Designing a minibinder for GINS complex subunit 2

The target is GINS complex subunit 2 from Fistulifera solaris, possibly just one domain of it. GINS is part of the eukaryotic DNA replication helicase.

Target sequence: MNTAQPSLLLPAAGQDGSSFRASFSAEETHVEVIPDFTASPSFMAGVPVQVPLWKAELLQTRSLGRIVFPDWLSIDKLRPILQQEKTQPLLTTSLPFYYYELTRKLTNRPRHDDTNPDVLRLLVEDIFQVRVEKLRQQFPAYLALMEDQDIPKVDVPGIASAELVLLGPFLLQALGDRALLLQQTKTNKNDAAEERGEDTVTGEPIRPKVPLRRFRR

The 94-residue starting binder: SAEELKELADSFIVEVASDNPEIAESLYEQLDEAKNEREYAELAVAAFYPAYIFQTKRAKKILESKNISEETKEQVKKILERLEEYKEKAKEIL

Predicted starting complex, target first:
């Protein structure tokens, strides 16, 4: 259902990747911050501490600390990861789930040290494009296998939020069309029941919207 | 968020359950074992493929029905066209 009205609808599909990626917000991902102040047991000036990204951004905006880039966000780490992505047929898990969003947020405006943010962005973009190409090549093969009646277990290890964002509009459309098809199926059954007679209805149609519970809860 | 990803996976697994309960049961077991956003995302994509196939088959089956109104027939044909369009678009977008 739509309870967590996912911001997947917001981006209008892929025109602004940063807006769409907000629906899979990296804000709970922990990053290191070096505070400029001492407060309570959690913060000691000059001592790195792990905080959620939203708090790190707040501290940085208020000039109360600086964000330390994670270890993977360096040229020395990203270049081998890019090579691994190029040579391995499946998606790697070498980067965190929000790697693309973290890179864009962390390199957007940090000028505390001699970081080379443009090179980092280019490397991450290259990694992303290689991963997207792997998905593009895999997608038709999976559909062909499933059309052969034996639906094998499909395993897409390593997918991260950035790749999922590309699929978002497709996924949402499939959910919308399912609801419409189910409605048409029920209409056809009702028409058949009306043909038999009008008094046949007796409480059975308490159709719950909850087939979900039959399998889990 | 993780909740959003879990709900997305659940939505696709429900679609699979309508047509193949054994596959859906396996996917729900994996959903119960999943612990983080990556695992939920992997499961959502994994469930999407069979859900798409079953949805396409259901639409075609409705079109073969004898007592289908012309309005319903047109709506289902439109859905099939969109499914094929999005299949090709997914190849192109990626």
């Amino acid at each position: 259902m739509n309870t967590a009205q996912p911001s997947l609808l917001l981006p209008a599909a892929g025109q602004d990747g940063s807006s769409f990626r907000a629906s899979f917000s990296a804000e709970e991902t922990h990053v290191e911050v070096i505070p400029d102040f001492t407060a309570s047991p959690s913060f000691m000036a000059g001592v790195p501490v792990q905080v959620p990204l939203w708090k790190a951004e707040l501290l940085q905006t208020r000039s109360l600390g600086r964000i330390v880039f994670p270890d993977w966000l360096s040229i020395d780490k990203l270049r081998p990861i890019l090579q691994q992505e190029k040579t391995q047929p499946l998606l790697t898990t070498s980067l965190p789930f929000y790697y693309y969003e973290l890179t864009r947020k962390l390199t957007n405006r940090p000028r505390h040290d001699d970081t080379n943010p443009d090179v980092l962005r280019l490397l991450v973009e290259d990694i992303f494009q290689v991963r997207v190409e792997k998905l593009r090549q895999q997608f038709p093969a999976y559909l062909a296998l499933m059309e052969d009646q034996d639906i094998p277990k499909v395993d897409v290890p390593g997918i991260a939020s950035a790749e999922l964002v590309l699929l978002g509009p497709f996924l949402l459309q499939a959910l919308g069309d399912r609801a419409l098809l189910l409605q048409q199926t029920k209409t056809n059954k009702n028409d058949a029941a009306e043909e038999r007679g009008e008094d046949t209805v007796t409480g059975e149609p308490i159709r719950p919207k909850v087939p979900l519970r039959r399998f889990r809860r | 968020s993780a909740e959003e990803l879990k709900e997305l996976a659940d939505s696709f697994i429900v679609e699979v359950a309508s047509d193949n309960p054994e596959i859906a049961e396996s996917l729900y077991e994996q959903l119960d074992e999943a612990k983080n956003e990556r695992e939920y995302a992997e499961l959502a994509v994994a469930a999407f493929y069979p859900a798409y196939i079953f949805q396409t088959k259901r639409a075609k089956k409705i079109l073969e029905s004898k007592n289908i109104s012309e309005e319903t027939k047109e709506q289902v044909k439109k859905i099939l066209e969109r499914l094929e369009e999005y299949k090709e678009k997914a190849k192109e977008i990626l």

The site spans target helices between Arg131 and Asn188, along with neighbouring loops. All structures and binding outcomes here come from computation, and none is measured. Edited residues belong to the binder, and the residues they touch belong to the target. Each trial is compared with the incumbent, the best design so far.

1. The starting binder has no reliable pose, so the contacts of Phe48, in helix 3, are unknown. Does tryptophan in place of Phe48 give better affinity? No, predicted affinity is about equal. The pose remains uncertain, and the edit is dropped.

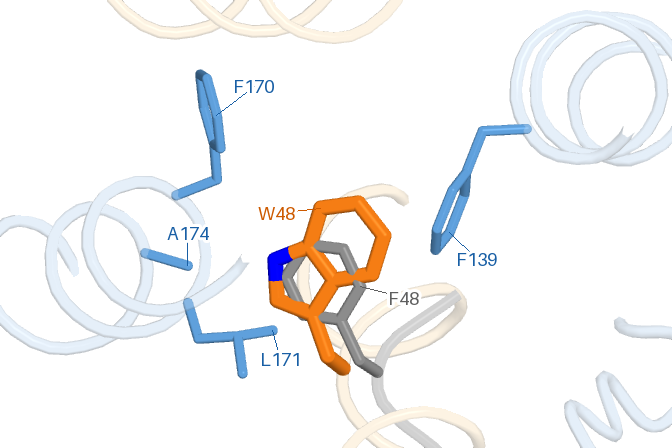
Tryptophan in place of Phe48 near target Phe139, Phe170, Leu171 and Ala174, with the old side chain gray, the new one orange and target residues blue. The close-ups each come from a single predicted structure, whose polar contacts are dashed; the text follows the consensus of the predictions, so the two can differ.

2. Ala59, in helix 3, likewise has no known partner. Is the variant with isoleucine in place of Ala59 a stronger binder? No, it is predicted to be weaker. With no dependable pose, contacts cannot say why.

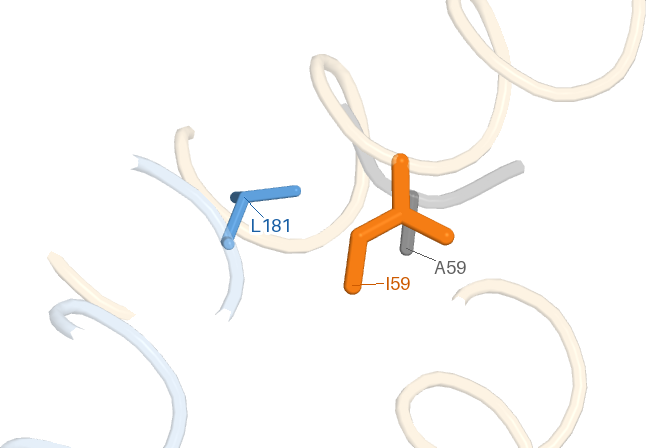
Isoleucine in place of Ala59, with target Leu181.

3. With arginine in place of Glu37 (helix 3) and valine in place of Ile79 (helix 4), both still without known contacts, does the binder gain or lose affinity? It loses predicted affinity. The pose stays unresolved, and neither edit can be singled out.

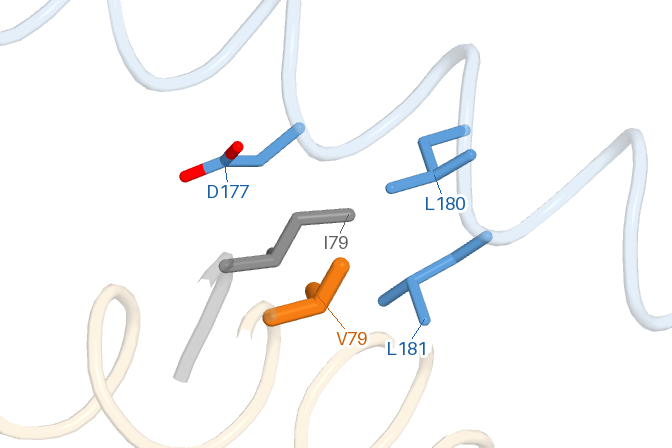
Valine in place of Ile79, with target Asp177, Leu180 and Leu181.

4. Asp10 lies in helix 1, its contacts also unknown. Does glutamate in place of Asp10 reduce affinity? No, predicted affinity seems to increase, and this becomes the incumbent. A credible pose emerges, but Glu10 has no lasting hold on the target, so its contacts do not explain the gain.

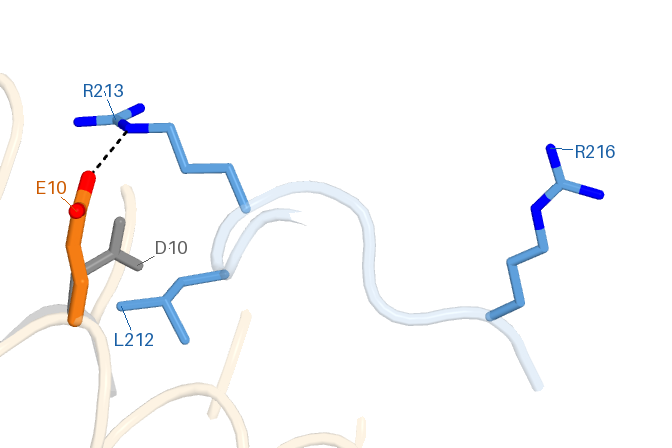
Glutamate in place of Asp10, with target Leu212, Arg213 and Arg216.

5. Glu37 rests against Phe97 and Tyr98, while Leu94, at the binder's tip, meets Val132, Leu135, Arg136, Leu166 and Leu167. With threonine in place of Glu37 and histidine in place of Leu94, is binding tighter, looser or the same? About the same, as modelled, so the incumbent stays. Thr37 keeps Phe97 and His94 disengages. The pose shifts, and new contacts, such as binder Leu8 with Leu175, may compensate.

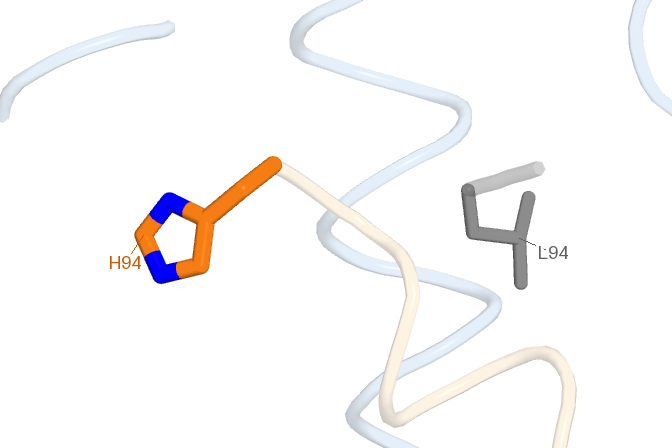
Histidine in place of Leu94, with the old binder laid onto the new pose and no target residue close enough to draw.

6. Phe48 now sits among Phe139, Leu171, Ala174 and Leu175. Does tryptophan in place of Phe48 improve on this incumbent's affinity? No, computed affinity is about equal. Trp48 retains only Phe139 and Leu171. New hydrogen bonds, including binder Ser18 to Arg178, may offset the lost packing.

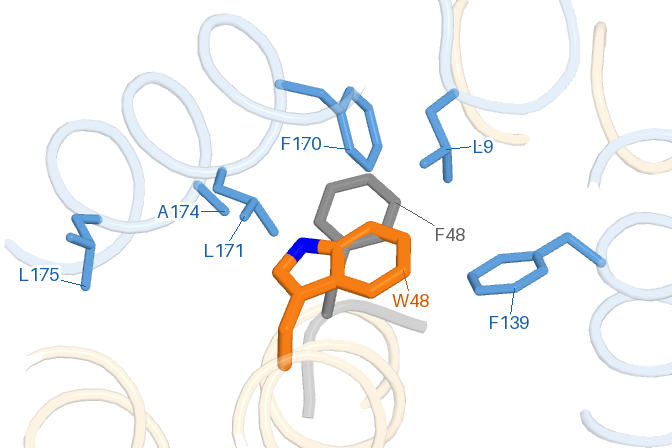
Tryptophan in place of Phe48, with target Phe139, Leu171, Ala174 and Leu175.

7. Ser11 in helix 1 grazes Arg178, while Tyr28 and Leu31 in helix 2 make no consistent contact. Do asparagine in place of Ser11, histidine in place of Tyr28 and aspartate in place of Leu31 make a stronger binder? No, the prediction is weaker, and the pose becomes unreliable. A charge replacing leucine may unsettle the binder's fold, though the edits are not separated.

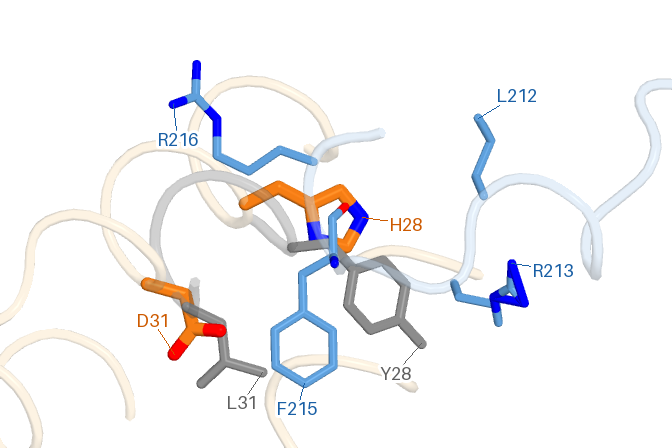
Histidine in place of Tyr28 and aspartate in place of Leu31, with target Leu212, Arg213, Phe215 and Arg216.

8. Glu10 has no steady partner, and Ile23 in helix 2 touches Ile151. With asparagine in place of Glu10 and tyrosine in place of Ile23, is affinity gained or lost? Neither; predicted affinity is essentially unchanged. Tyr23 still meets Ile151 and Asn10 stays free, suggesting that the charge at position 10 is dispensable.

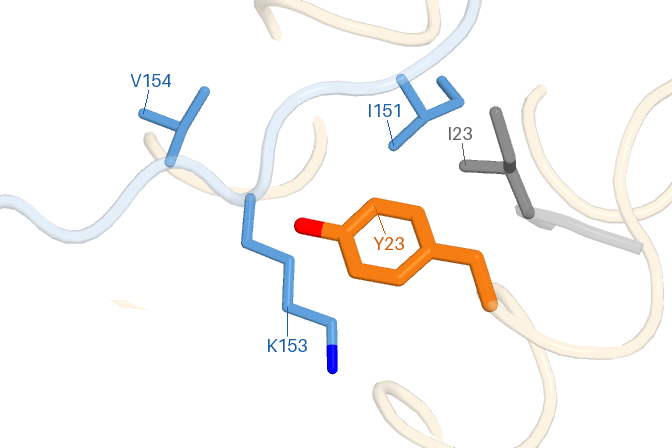
Tyrosine in place of Ile23, with target Ile151, Lys153 and Val154.

9. Ile93, ending helix 4, lies against Leu166 and Phe170. Does leucine in place of Ile93 reduce affinity? No, computed affinity seems steady, and the incumbent remains. Leu93 keeps only Leu166, but binder Arg38 gains a hydrogen bond to the Pro96 backbone, perhaps balancing the loss.

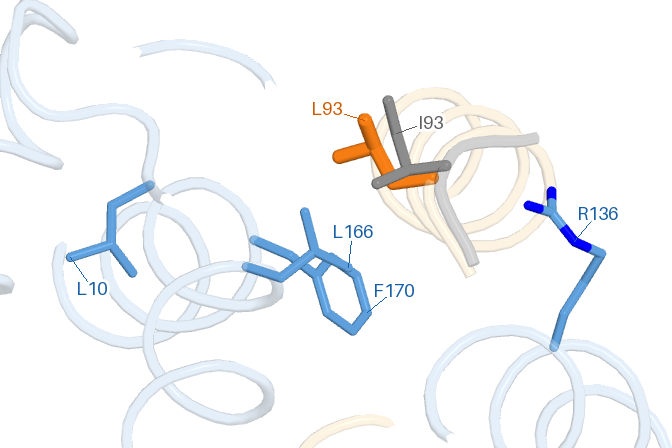
Leucine in place of Ile93, with target Leu166 and Phe170.

10. Ser11 brushes Arg178, Pro50 in helix 3 has no regular partner, and Ile93 touches Leu166 and Phe170. What is the verdict on glutamine in place of Ser11, phenylalanine in place of Pro50 and methionine in place of Ile93? Tighter, by prediction, and all three carry forward. Phe50 reaches Met146 and Val154, Met93 meets Pro169, and Gln11 skims target Ser7. Replacing proline may steady the helix while covering hydrophobic surface, but the credit cannot be divided.

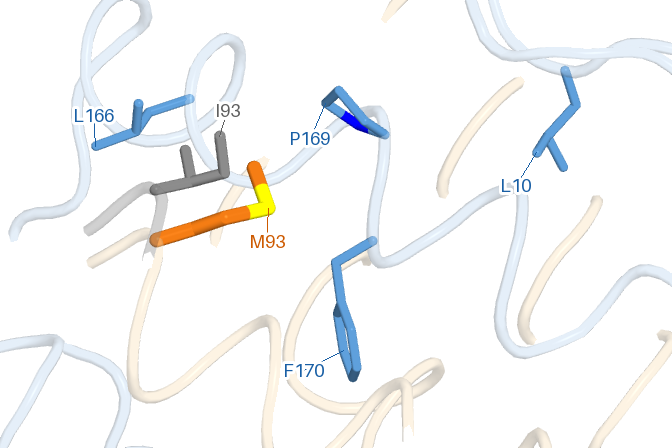
Methionine in place of Ile93, with target Leu166, Pro169 and Phe170.

11. Glu22, in helix 2, makes no persistent contact. Does asparagine in place of Glu22 give better affinity? No, predicted affinity is poorer. Asn22 is also unengaged, but the pose moves, and binder Phe48 and Ala51 lose Leu175. The effect appears indirect.

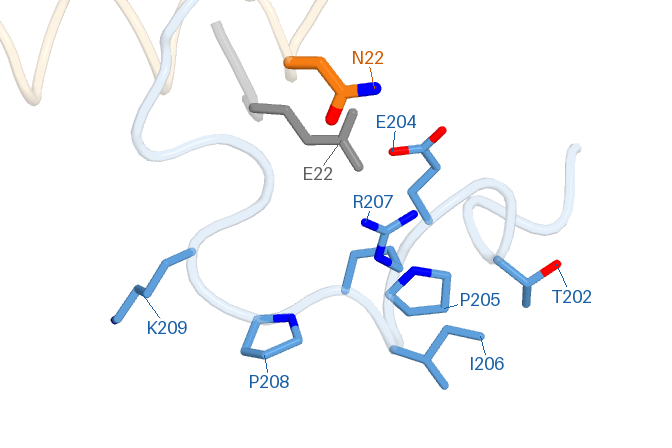
Asparagine in place of Glu22, with target Pro205, Arg207, Pro208 and Lys209.

12. Glu7, in helix 1, also lacks a steady partner. Does alanine in place of Glu7 make a stronger binder? No, it is modelled as weaker. Ala7 forms no stable contact either. The binder shifts and its Ala90 and Leu94 leave Phe139, though the contacts do not reveal why.

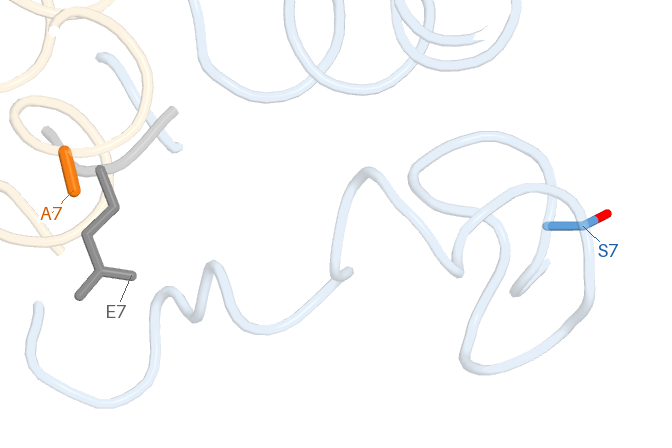
Alanine in place of Glu7, with target Ser7.

13. Tyr49, in helix 3, touches Phe139, Tyr142, Leu143, Met146, Val154 and Val156. With alanine in place of Tyr49, does the binder gain or lose affinity? It gains predicted affinity and becomes the incumbent. Ala49 touches only Tyr142, while binder Glu37 hydrogen-bonds to Tyr98 and binder Glu42 pairs with Arg217. Despite its many contacts, the large ring may have kept the binder from seating well.

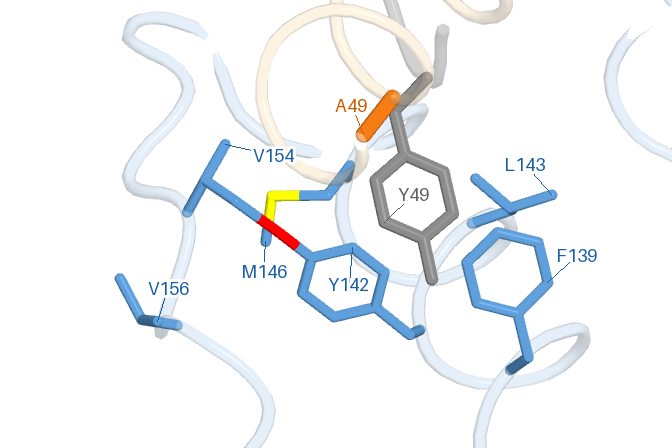
Alanine in place of Tyr49, with target Phe139, Tyr142, Leu143, Met146, Val154 and Val156.

14. In helix 2, Glu22 now touches Pro208, and Glu33 has no steady contact. Do arginine in place of Glu22 and leucine in place of Glu33 reduce affinity? No, predicted affinity seems steady, so the incumbent stays. Neither new residue engages, and binder Glu42 loses its salt bridge to Arg217, which suggests that these peripheral contacts matter little.

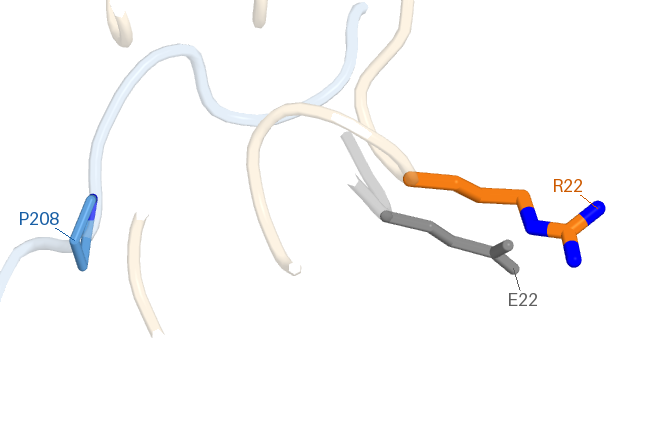
Arginine in place of Glu22, with target Pro208.

15. Glu25 in helix 2 touches Pro208, and Ala49 touches Tyr142. Is binding tighter, looser or the same with aspartate in place of Glu25 and aspartate in place of Ala49? Far looser, as computed, with no trustworthy pose left. Burying a charge at position 49 against a hydrophobic surface is a likely cause, although Asp25 may contribute.

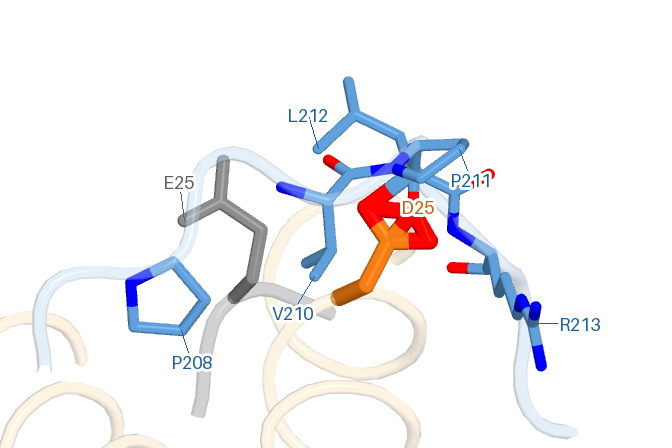
Aspartate in place of Glu25, with target Pro208, Val210, Pro211, Leu212 and Arg213.

16. Phe48 contacts Phe139, Leu143, Leu171, Ala174 and Leu175, and Ile79 contacts Asp177, Leu180 and Leu181. Do tryptophan in place of Phe48 and alanine in place of Ile79 give better affinity? Yes, predicted affinity is better, and both carry forward. In a shifted pose, Trp48 keeps those partners and hydrogen-bonds to the Leu171 backbone, which phenylalanine's ring cannot do. Ala79 touches only Asp177. Tryptophan alone was neutral in trials 1 and 6, so it may need the room made by Ala49 or Ala79, or Ala79 may supply the gain itself.

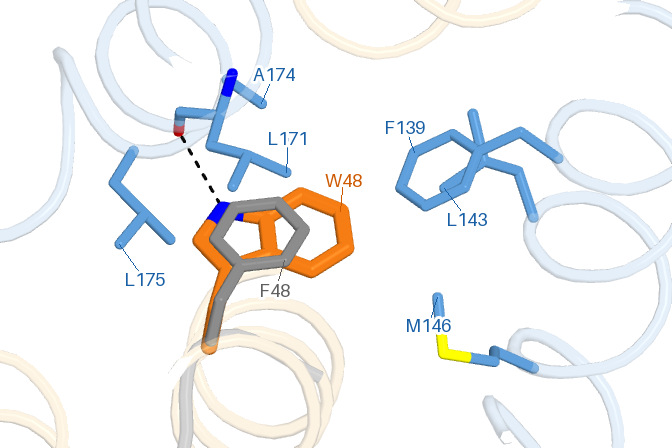
Tryptophan in place of Phe48, with target Phe139, Leu143, Met146, Leu171, Ala174 and Leu175.

17. Gln55, in helix 3, hydrogen-bonds to the backbone of Ala174 and Arg178 and touches Leu175 and Leu181. Leu94 meets Leu135, Arg136, Leu166 and Leu167. Do lysine in place of Gln55 and aspartate in place of Leu94 make a stronger binder? No, it is expected to be weaker. Lys55 touches only Leu182, Asp94 disengages, and the shifted pose breaks binder Glu15's salt bridge to Arg178. Since losing Leu94's contacts was tolerated in trial 5, Lys55 is the likelier cause, though this is not isolated.

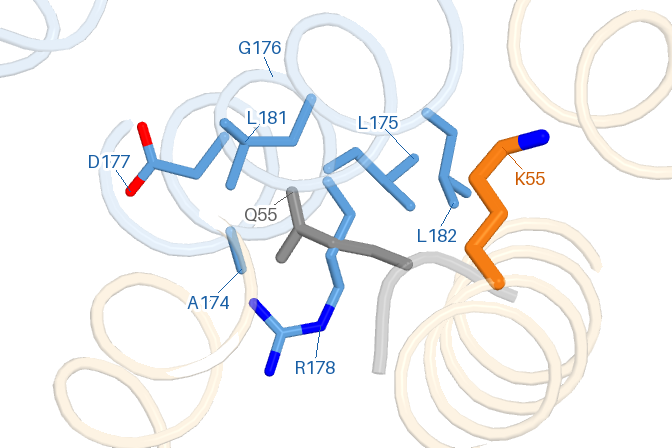
Lysine in place of Gln55, with target Ala174, Leu175, Arg178, Leu181 and Leu182.

18. Ile53, in helix 3, leans on Met146 and Pro152. With leucine in place of Ile53, is affinity gained or lost? Neither; modelled affinity is about unchanged, and the incumbent stays. Leu53 keeps both partners, so either hydrophobic shape seems to fit.

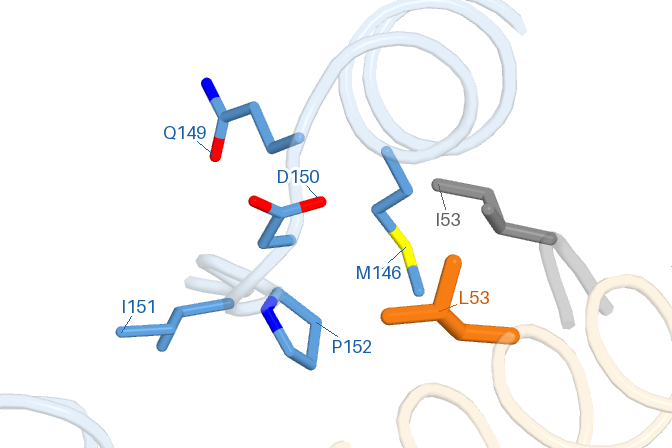
Leucine in place of Ile53, with target Met146 and Pro152.

The best design is that of trial 16, carrying Glu10, Gln11, Trp48, Ala49, Phe50, Ala79 and Met93. It is predicted to bind far better than the starting binder, through a confidently modelled interface.

Final sequence: SAEELKELAEQFIVEVASDNPEIAESLYEQLDEAKNEREYAELAVAAWAFAYIFQTKRAKKILESKNISEETKEQVKKALERLEEYKEKAKEML

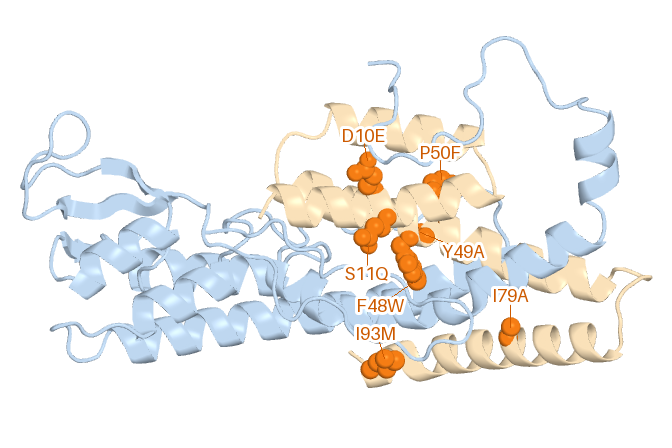
The whole final complex, with the target pale blue, the binder pale orange and side chains that differ from the start as orange spheres.

The predictions favor a binder whose helix 3 covers the target's hydrophobic surface. They favor an aromatic residue at position 48 against target Phe139, Leu171 and Leu175, and a small, uncharged one at 49. The best design adds phenylalanine at 50, isoleucine at 53 (leucine also serves) and alanine at 79, with hydrophobic residues at 93 and 94 near target Phe170 and Leu166. At the polar edge, binder Gln55 bonds to the target backbone, and binder Glu15 and Asp19 pair with target Arg178.

The predictions disfavor bulky tyrosine at binder position 49 and, less certainly, aspartate there, lysine at 55 and isoleucine at 59. They also caution against alanine at 7 and asparagine at 22, which lower computed affinity even without steady contact with the target.